Side-chain swaps in an antibody Fv against a bacterial ChrR-like cupin domain-containing protein

Target sequence: MTEEMNLEGVISINWQDVEAEEAAPGITQRVLWQGDNDKRVVVFEFKPGSVYPGLDVHEPGPEQVFVISGVFNDGRNDYKAGNFIHHPVGTSHIPQSKTGCVLLVIFPEG

Starting Fv: VH: QVQLQQSGPRLVRPSQTLSLTCAISGDSVSKKNLFWNWIRQSPSRGLEWLGYTGYSFRWRNDYAVSVKSRITVNPDTSRNQFTLQLNSVTPEDTALYYCARGNIYIPLDYWGQGTLVTVSS VL: QSALTQPASVSGSPGQSITISCTGTSSDVINIGFVSWYQQHPDKAPKVLLYYVDKRPSGVSSRFSGSKSGNTASLTISGLQAEDQADYHCSSLIREGHVVFGGGTKLTVL

Backbone model:
């Protein structure tokens, strides 16, 4: 009556081993995982002084951010390494960083 | 060399659907991080961006608020083209329609030749 | 009303420099740093002159330059020539891929 550990489908990846793709000028992305319905976990890296081109609207679902390093600015507020931010669906911001930053971004509902 | 070739009817009656096609050569409609746009131009409103379709991890769309309830822009990967459908047109939709490509740097770097569409009884 | 305001017309003589302004609101929606400029001759499609305020695509004359100050981006045409007579449109982004245009400026070369 011993239940065995089931690790079927578990993946592990170091974000630094994933090849970066440019998402916007000065901003790169690395997709760590992608699930059904455009669910995904992505690392974004901002070079110093980079600004997302226009308003980032959180649709169709919410967006969650963890600041791995540096300082993330949403257009009004600064968030330093260790901050977690939950963006409800329909909210928006202008992601940027004066000093550069690295973000873990989760799209739990796409 | 990227080229965009437009086609579609030039006369549409009120309440019908305006449909236009933009054929792409020298590039692919499914190429990552490109934006395939429709724009229209009239003397009263100038240039008016209508919407796009584009691929980045999934097919994405965005539309101008003024037409959002009536517009659809779709890719056709098998024919390497994209289309505009604008429902329930009125004479106010009379305009010169353009398709255009954009990328993450230049929003509208290649343009089609334009199609003048008249909406009239 | 457009979110980007341009003068309706400007004029100049051959050899002079002229400047066309493109002013955005100070809202969180328009980032003047993403302004692009398009030249449109009669009966022709627009052609991109500048992007990101002051970047020139290959093949665009260095007589066309861009700058910004505050909420205003400017296109400057130096050494004005007869073929510069055209309509000039500014645009920016309200979010990734979502373009807004100014009202356009008719340039007359006297």
């Amino acid at each position: 009556m011993t239940e065995e550990m089931n690790l079927e489908g578990v993946i592990s990846i170091n974000w630094q081993d994933v090849e970066a793709e440019e998402a916007a000028p000065g901003i790169t992305q690395r997709v760590l995982w992608q699930g059904d319905n455009d669910k995904r976990v992505v690392v974004f890296e901002f070079k110093p002084g980079s600004v997302y081109p226009g308003l980032d609207v959180h649709e169709p679902g919410p967006e969650q951010v963890f600041v791995i390093s540096g300082v993330f600015n949403d257009g009004r507020n600064d968030y330093k390494a260790g901050n977690f931010i939950h963006h409800p669906v329909g909210t928006s911001h202008i992601p940027q960083s004066k000093t550069g930053c690295v973000l873990l971004v989760i799209f739990p509902e796409g | 060399q990227v080229q965009l070739q437009q086609s579609g009817p030039r006369l549409v009656r009120p309440s019908q659907t305006l449909s236009l096609t933009c054929a792409i050569s020298g590039d692919s409609v499914s190429k990552k991080n490109l934006f395939w746009n429709w724009i229209r131009q009239s003397p009263s409103r100038g240039l008016e961006w209508l919407g796009y379709t584009g691929y980045s991890f999934r097919w994405r769309n965005d539309y101008a608020v003024s037409v959002k309830s009536r517009i659809t822009v779709n890719p056709d990967t098998s024919r390497n083209q994209f289309t505009l459908q604008l429902n329930s047109v009125t004479p106010e939709d009379t305009a010169l329609y353009y398709c255009a490509r954009g990328n993450i740097y230049i929003p509208l770097d290649y343009w089609g030749q334009g199609t003048l569409v008249t909406v009239s009884s | 009303q457009s979110a980007l305001t341009q003068p309706a017309s400007v004029s100049g003589s051959p050899g002079q420099s002229i400047t066309i302004s493109c002013t955005g609101t100070s809202s969180d929606v328009i980032n003047i740093g993403f302004v692009s400029w398009y030249q449109q001759h009669p009966d022709k499609a627009p052609k991109v002159l500048l992007y990101y305020v002051d970047k020139r695509p290959s093949g665009v004359s260095s007589r066309f330059s861009g700058s910004k100050s505050g909420n205003t981006a400017s296109l400057t045409i130096s050494g004005l020539q007869a073929e510069d007579q055209a309509d000039y449109h500014c645009s920016s982004l309200i979010r990734e891929g979502h373009v807004v245009f100014g009202g356009g400026t008719k340039l007359t070369v006297l």

The site comprised target strand residues E21 to A24, Q29, Q34, R40 and V57, and loop residues P25, D38 and V51 to L55. Target residues carry no prefix, whereas H: and L: mark the binder's heavy and light chains, each numbered sequentially rather than by an antibody scheme. All structures and binding outcomes described here were computed, not measured.

In step 1, binding with L:L93Y and L:E96R, both in CDR-L3, was predicted to improve. L:Y93 rested on P53 as the leucine had, and L:R96 still lay against Y52 but lacked the glutamate's hydrogen bond to it. These contacts did not explain the gain. The variant became the working design.

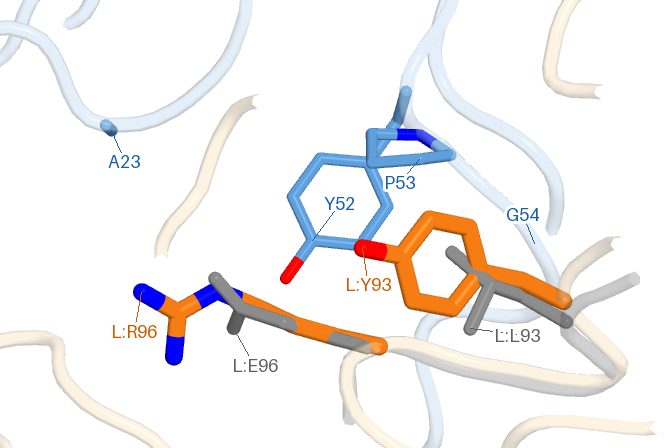
L:E96R and L:L93Y near A23, Y52 and P53, with old side chains in gray, new ones in orange and target residues in blue. Each close-up shows one of several predicted models, with close polar atoms joined by dashes; the text counts only contacts that most of the models share.

For H:N33Y in CDR-H1 and H:S56E in CDR-H2 (step 2), predicted binding was much higher. The tyrosine preserved the hydrogen bond to E21, added one to Q29 and packed against E21 and A23, while neither residue at H:56 touched the target steadily. Elsewhere, L:R95 reached V57, and L:R96 met P53 and hydrogen-bonded to the A23 backbone. The tyrosine seemed the likelier contributor, but it was not tested alone. Both swaps were kept.

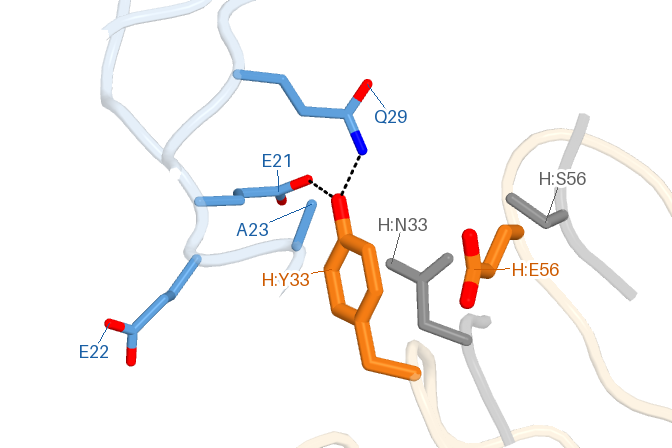
H:N33Y and H:S56E, shown with E21, A23 and Q29.

Step 3 placed H:Y33R and H:Y105N on the binder, and predicted binding fell far below that of the working design. H:R33 formed a salt bridge with E21 but gave up Q29 and A23. In CDR-H3, H:Y105 had hydrogen-bonded to E22 and covered E22 and P25, which the shorter asparagine only grazed. The L:R95 contact with V57 and the L:R96 contact with P53 also disappeared. A new charge pair apparently could not replace the lost packing, and both swaps were dropped.

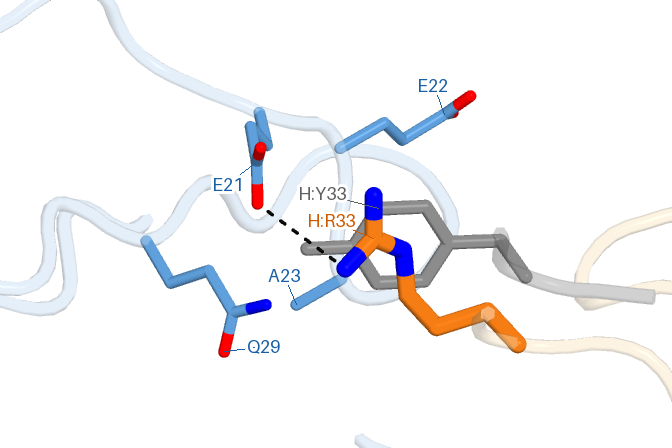
H:Y33R beside E21, A23 and Q29.

In step 4, binding with H:F57H was predicted to improve. This CDR-H2 phenylalanine had leaned on Q29, V31 and R40; histidine retained V31 and hydrogen-bonded to E21. A polar ring probably suited these largely polar surroundings better, and it was carried forward.

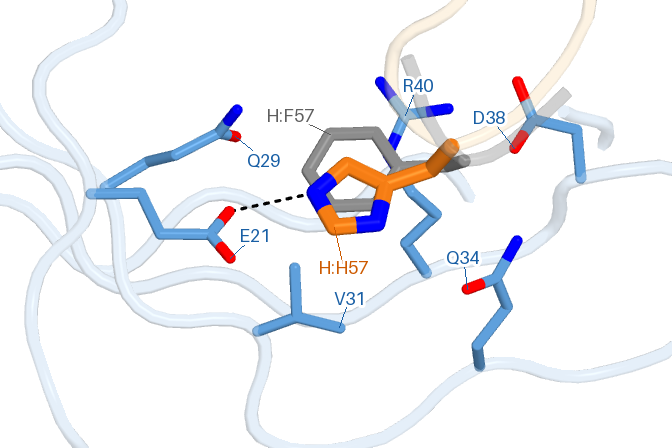
H:F57H among E21, Q29, V31 and R40.

For H:H57K, H:I104N and L:R95Y (step 5), computed binding was much lower. Beforehand, H:H57 had engaged E21 and V31, H:I104 had lain along E22, A23 and A24, and L:R95 had rested on L55 and V57. The variant could not be placed reliably on the target, so its contacts were unknown and no single swap could be blamed. None was kept.

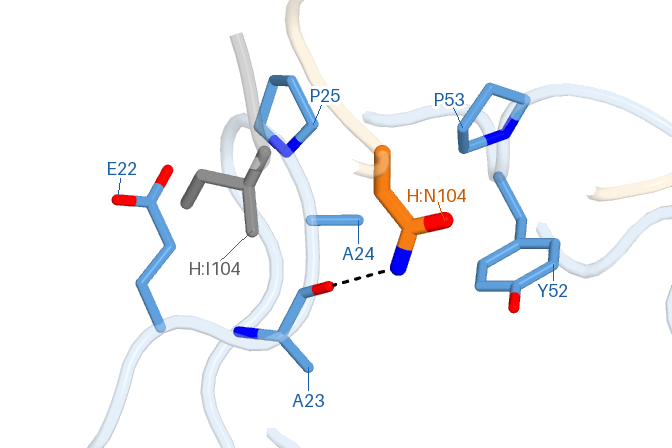
H:I104N with target residues E22 to P25.

Step 6 introduced H:R58K, H:Y105V and L:F34L, and predicted binding dropped sharply against the working design. The original residues had supplied a salt bridge to D38, contacts with E22 and P25, and packing across V51, Y52 and P53, respectively. Again the modelled complex was too uncertain to interpret, and the swaps were discarded.

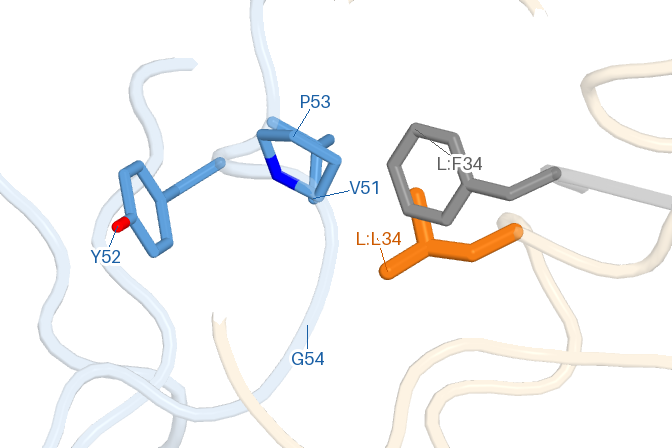
L:F34L with V51, Y52 and P53.

In step 7, binding with H:G54S, L:F34W and L:R96F was predicted to improve. H:S54, like the glycine, made no lasting target contact, and L:W34 in CDR-L1 covered the same residues as the phenylalanine. L:F96 traded the arginine's hydrogen bond to A23 for packing on A24, while retaining Y52, P53 and a main-chain hydrogen bond with P53. In addition, H:E56 gained a hydrogen bond to Q29, and L:Y52 reached P53. All three swaps entered the working design, their separate shares unresolved.

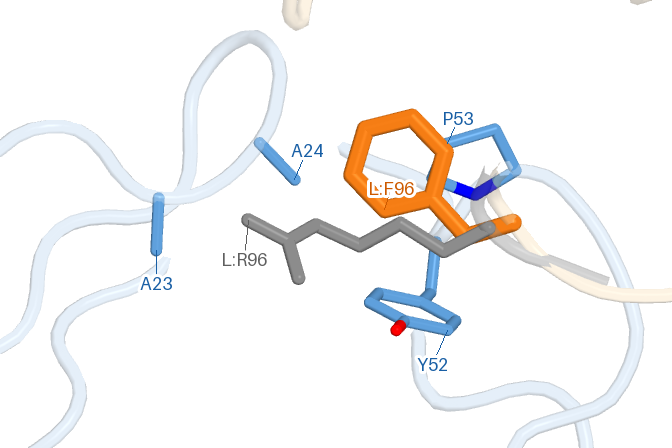
L:R96F near A23, A24, Y52 and P53.

For L:F96L alone (step 8), predicted binding was much lower. Leucine maintained the contacts with Y52 and P53, including the main-chain bond, but no longer touched A24. This suggested that the phenyl ring mattered because it spanned the gap between strand and loop. L:F96 stayed.

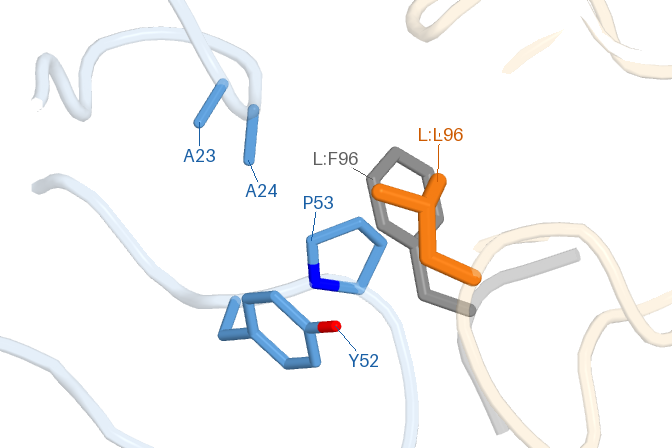
L:F96L near A24, Y52 and P53.

Step 9 combined H:Y105L with L:Y93F, and expected binding was far down on the working design. H:L105 still met P25 but lost both the packing and the hydrogen bond at E22. L:F93 remained on P53, although L:Y52 left it. The loss at E22 was a plausible cause, but removal of the L:Y93 hydroxyl could also have mattered. Neither swap was retained.

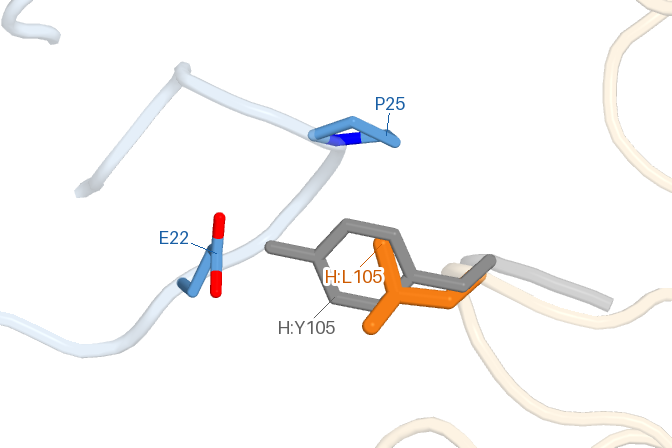
H:Y105L beside E22 and P25.

In step 10, binding with H:Y33W was predicted to worsen. Tryptophan packed against E21, A23 and Q29 but made neither of the tyrosine's hydrogen bonds. A larger ring seemingly did not compensate for the hydroxyl, so tyrosine remained.

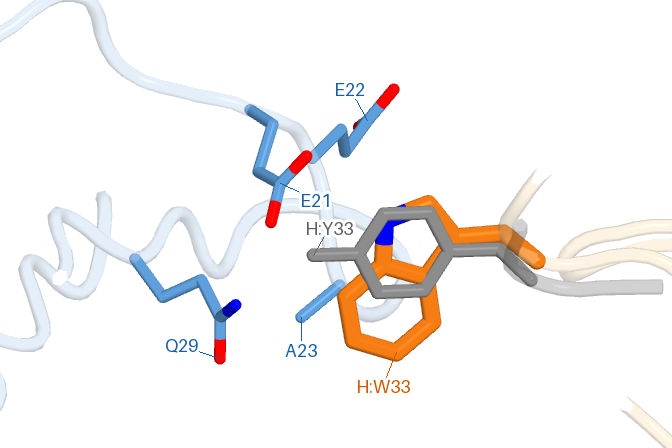
H:Y33W beside E21, A23 and Q29.

For H:H57Y and H:I104S (step 11), modelled binding was much lower. H:H57 by then lay against R40, and tyrosine did the same. Serine only brushed A23, A24 and P25, whereas isoleucine had packed along E22 to A24. Losing nonpolar cover over the alanines was the more visible explanation, though the swaps were not separated. Both were rejected.

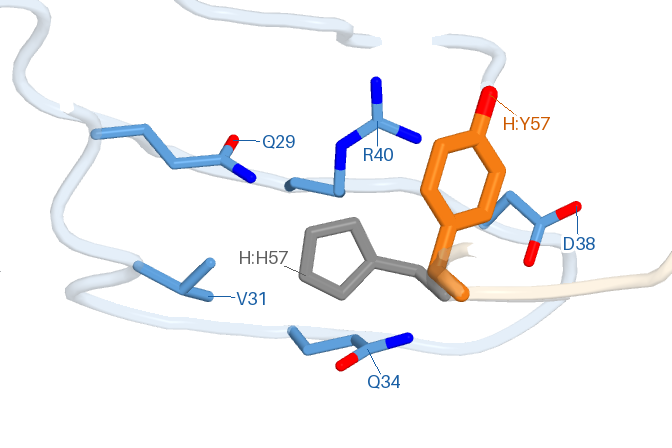
H:H57Y among Q29, V31, D38 and R40.

Step 12 put L:F96I on the binder, and predicted binding fell steeply from the working design. Like leucine, isoleucine held Y52 and P53 but missed A24. The H:E56 bond to Q29 and the L:Y52 contact with P53 were also lost. Hydrophobicity alone thus appeared insufficient at L:96, and the swap was dropped.

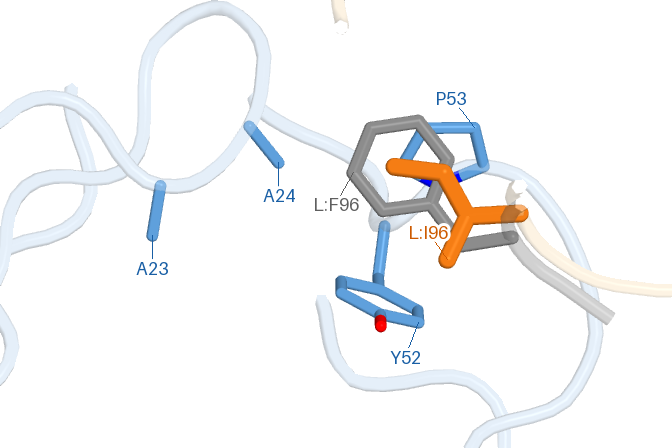
L:F96I near A24, Y52 and P53.

In step 13, binding with the reversion L:W34F was predicted to hold about steady. Either ring covered V51, Y52 and P53, and L:Y52 lost P53 at little apparent cost. The tryptophan had therefore probably added little in step 7, but the working design was left unchanged.

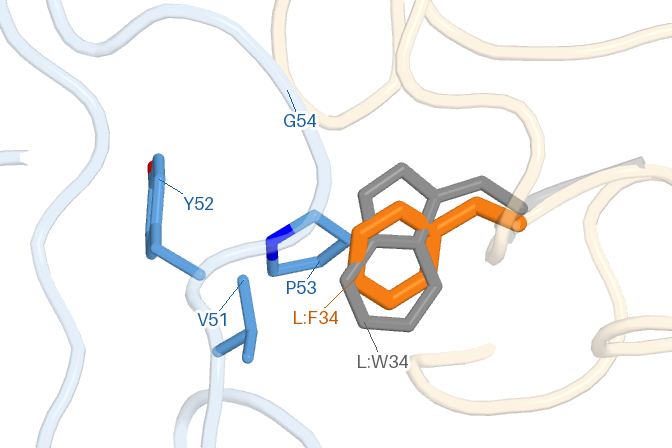
L:W34F with V51, Y52 and P53.

For H:Y33N and L:F96R (step 14), predicted binding was much lower. Asparagine kept only the hydrogen bond to E21. Arginine touched Y52 and bonded to the A23 backbone, but lacked the phenylalanine's hold on A24 and P53. H:R60 gained a salt bridge with D38 while nearing the like-charged R40. The result agreed with a preference for rings at both positions, and neither reversion was kept.

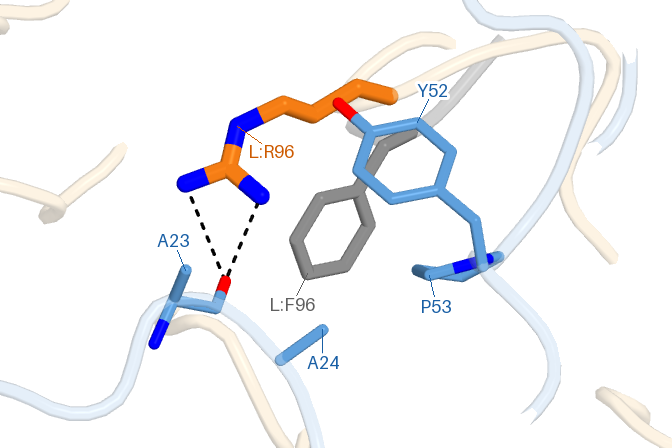
L:F96R near A23, A24, Y52 and P53.

Step 15 paired H:K32H with L:W34M, and computed binding sank far below the working design. Histidine replaced the lysine's salt bridge to E21 with a hydrogen bond and packing, while methionine touched V51 and P53 but not Y52. H:Y33 gained packing on Q29 but lost its bond to E21, and H:E56 lost its bond to Q29. The missing charge, the missing ring or both could have been responsible. The swaps were discarded.

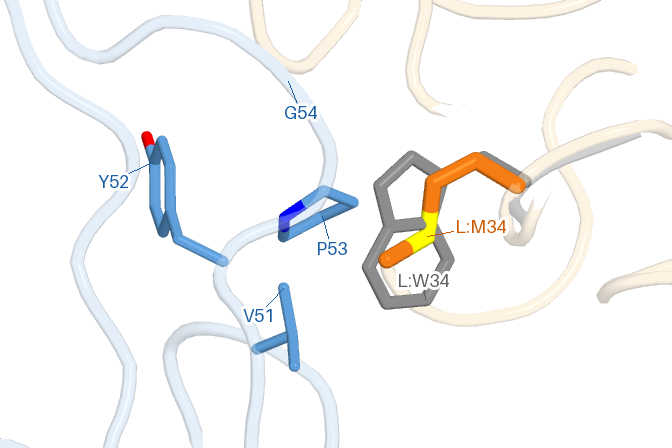
L:W34M with V51, Y52 and P53.

The best design overall was that of step 7, which differed from the start by H:N33Y, H:G54S, H:S56E, H:F57H, L:F34W, L:L93Y and L:E96F. Its interface was modelled with confidence, and its predicted binding was far better than that of the starting Fv.

Final Fv: VH: QVQLQQSGPRLVRPSQTLSLTCAISGDSVSKKYLFWNWIRQSPSRGLEWLGYTSYEHRWRNDYAVSVKSRITVNPDTSRNQFTLQLNSVTPEDTALYYCARGNIYIPLDYWGQGTLVTVSS VL: QSALTQPASVSGSPGQSITISCTGTSSDVINIGWVSWYQQHPDKAPKVLLYYVDKRPSGVSSRFSGSKSGNTASLTISGLQAEDQADYHCSSYIRFGHVVFGGGTKLTVL

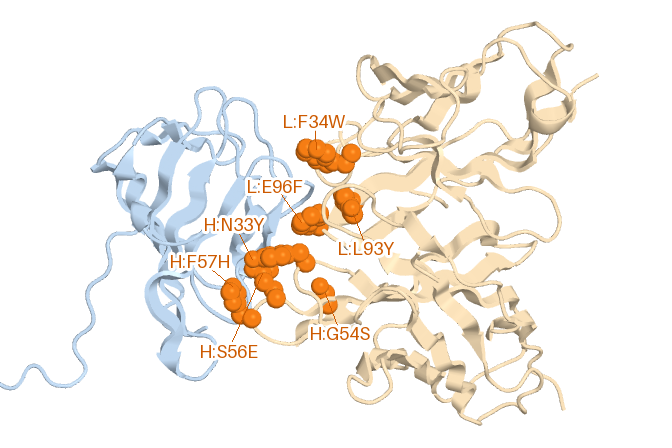
The final complex, with the target in pale blue, the binder in pale orange and side chains that differ from the start as orange spheres.

The predictions favored a binder that covered both E21 to P25 and V51 to P53 with large, mostly aromatic side chains. Single swaps supported phenylalanine at L:96 to span A24, Y52 and P53, tyrosine at H:33 to hydrogen-bond with E21 and Q29, histidine over phenylalanine at H:57, and either phenylalanine or tryptophan at L:34. Combined swaps pointed less certainly to tyrosine at H:105, a bulky nonpolar residue at H:104 and a positive charge at H:32 facing E21. The predictions disfavored aliphatic replacements for the interface rings, small polar residues at H:104 and H:105, and added bulk or charge at H:33 that cost the tyrosine's hydrogen bonds.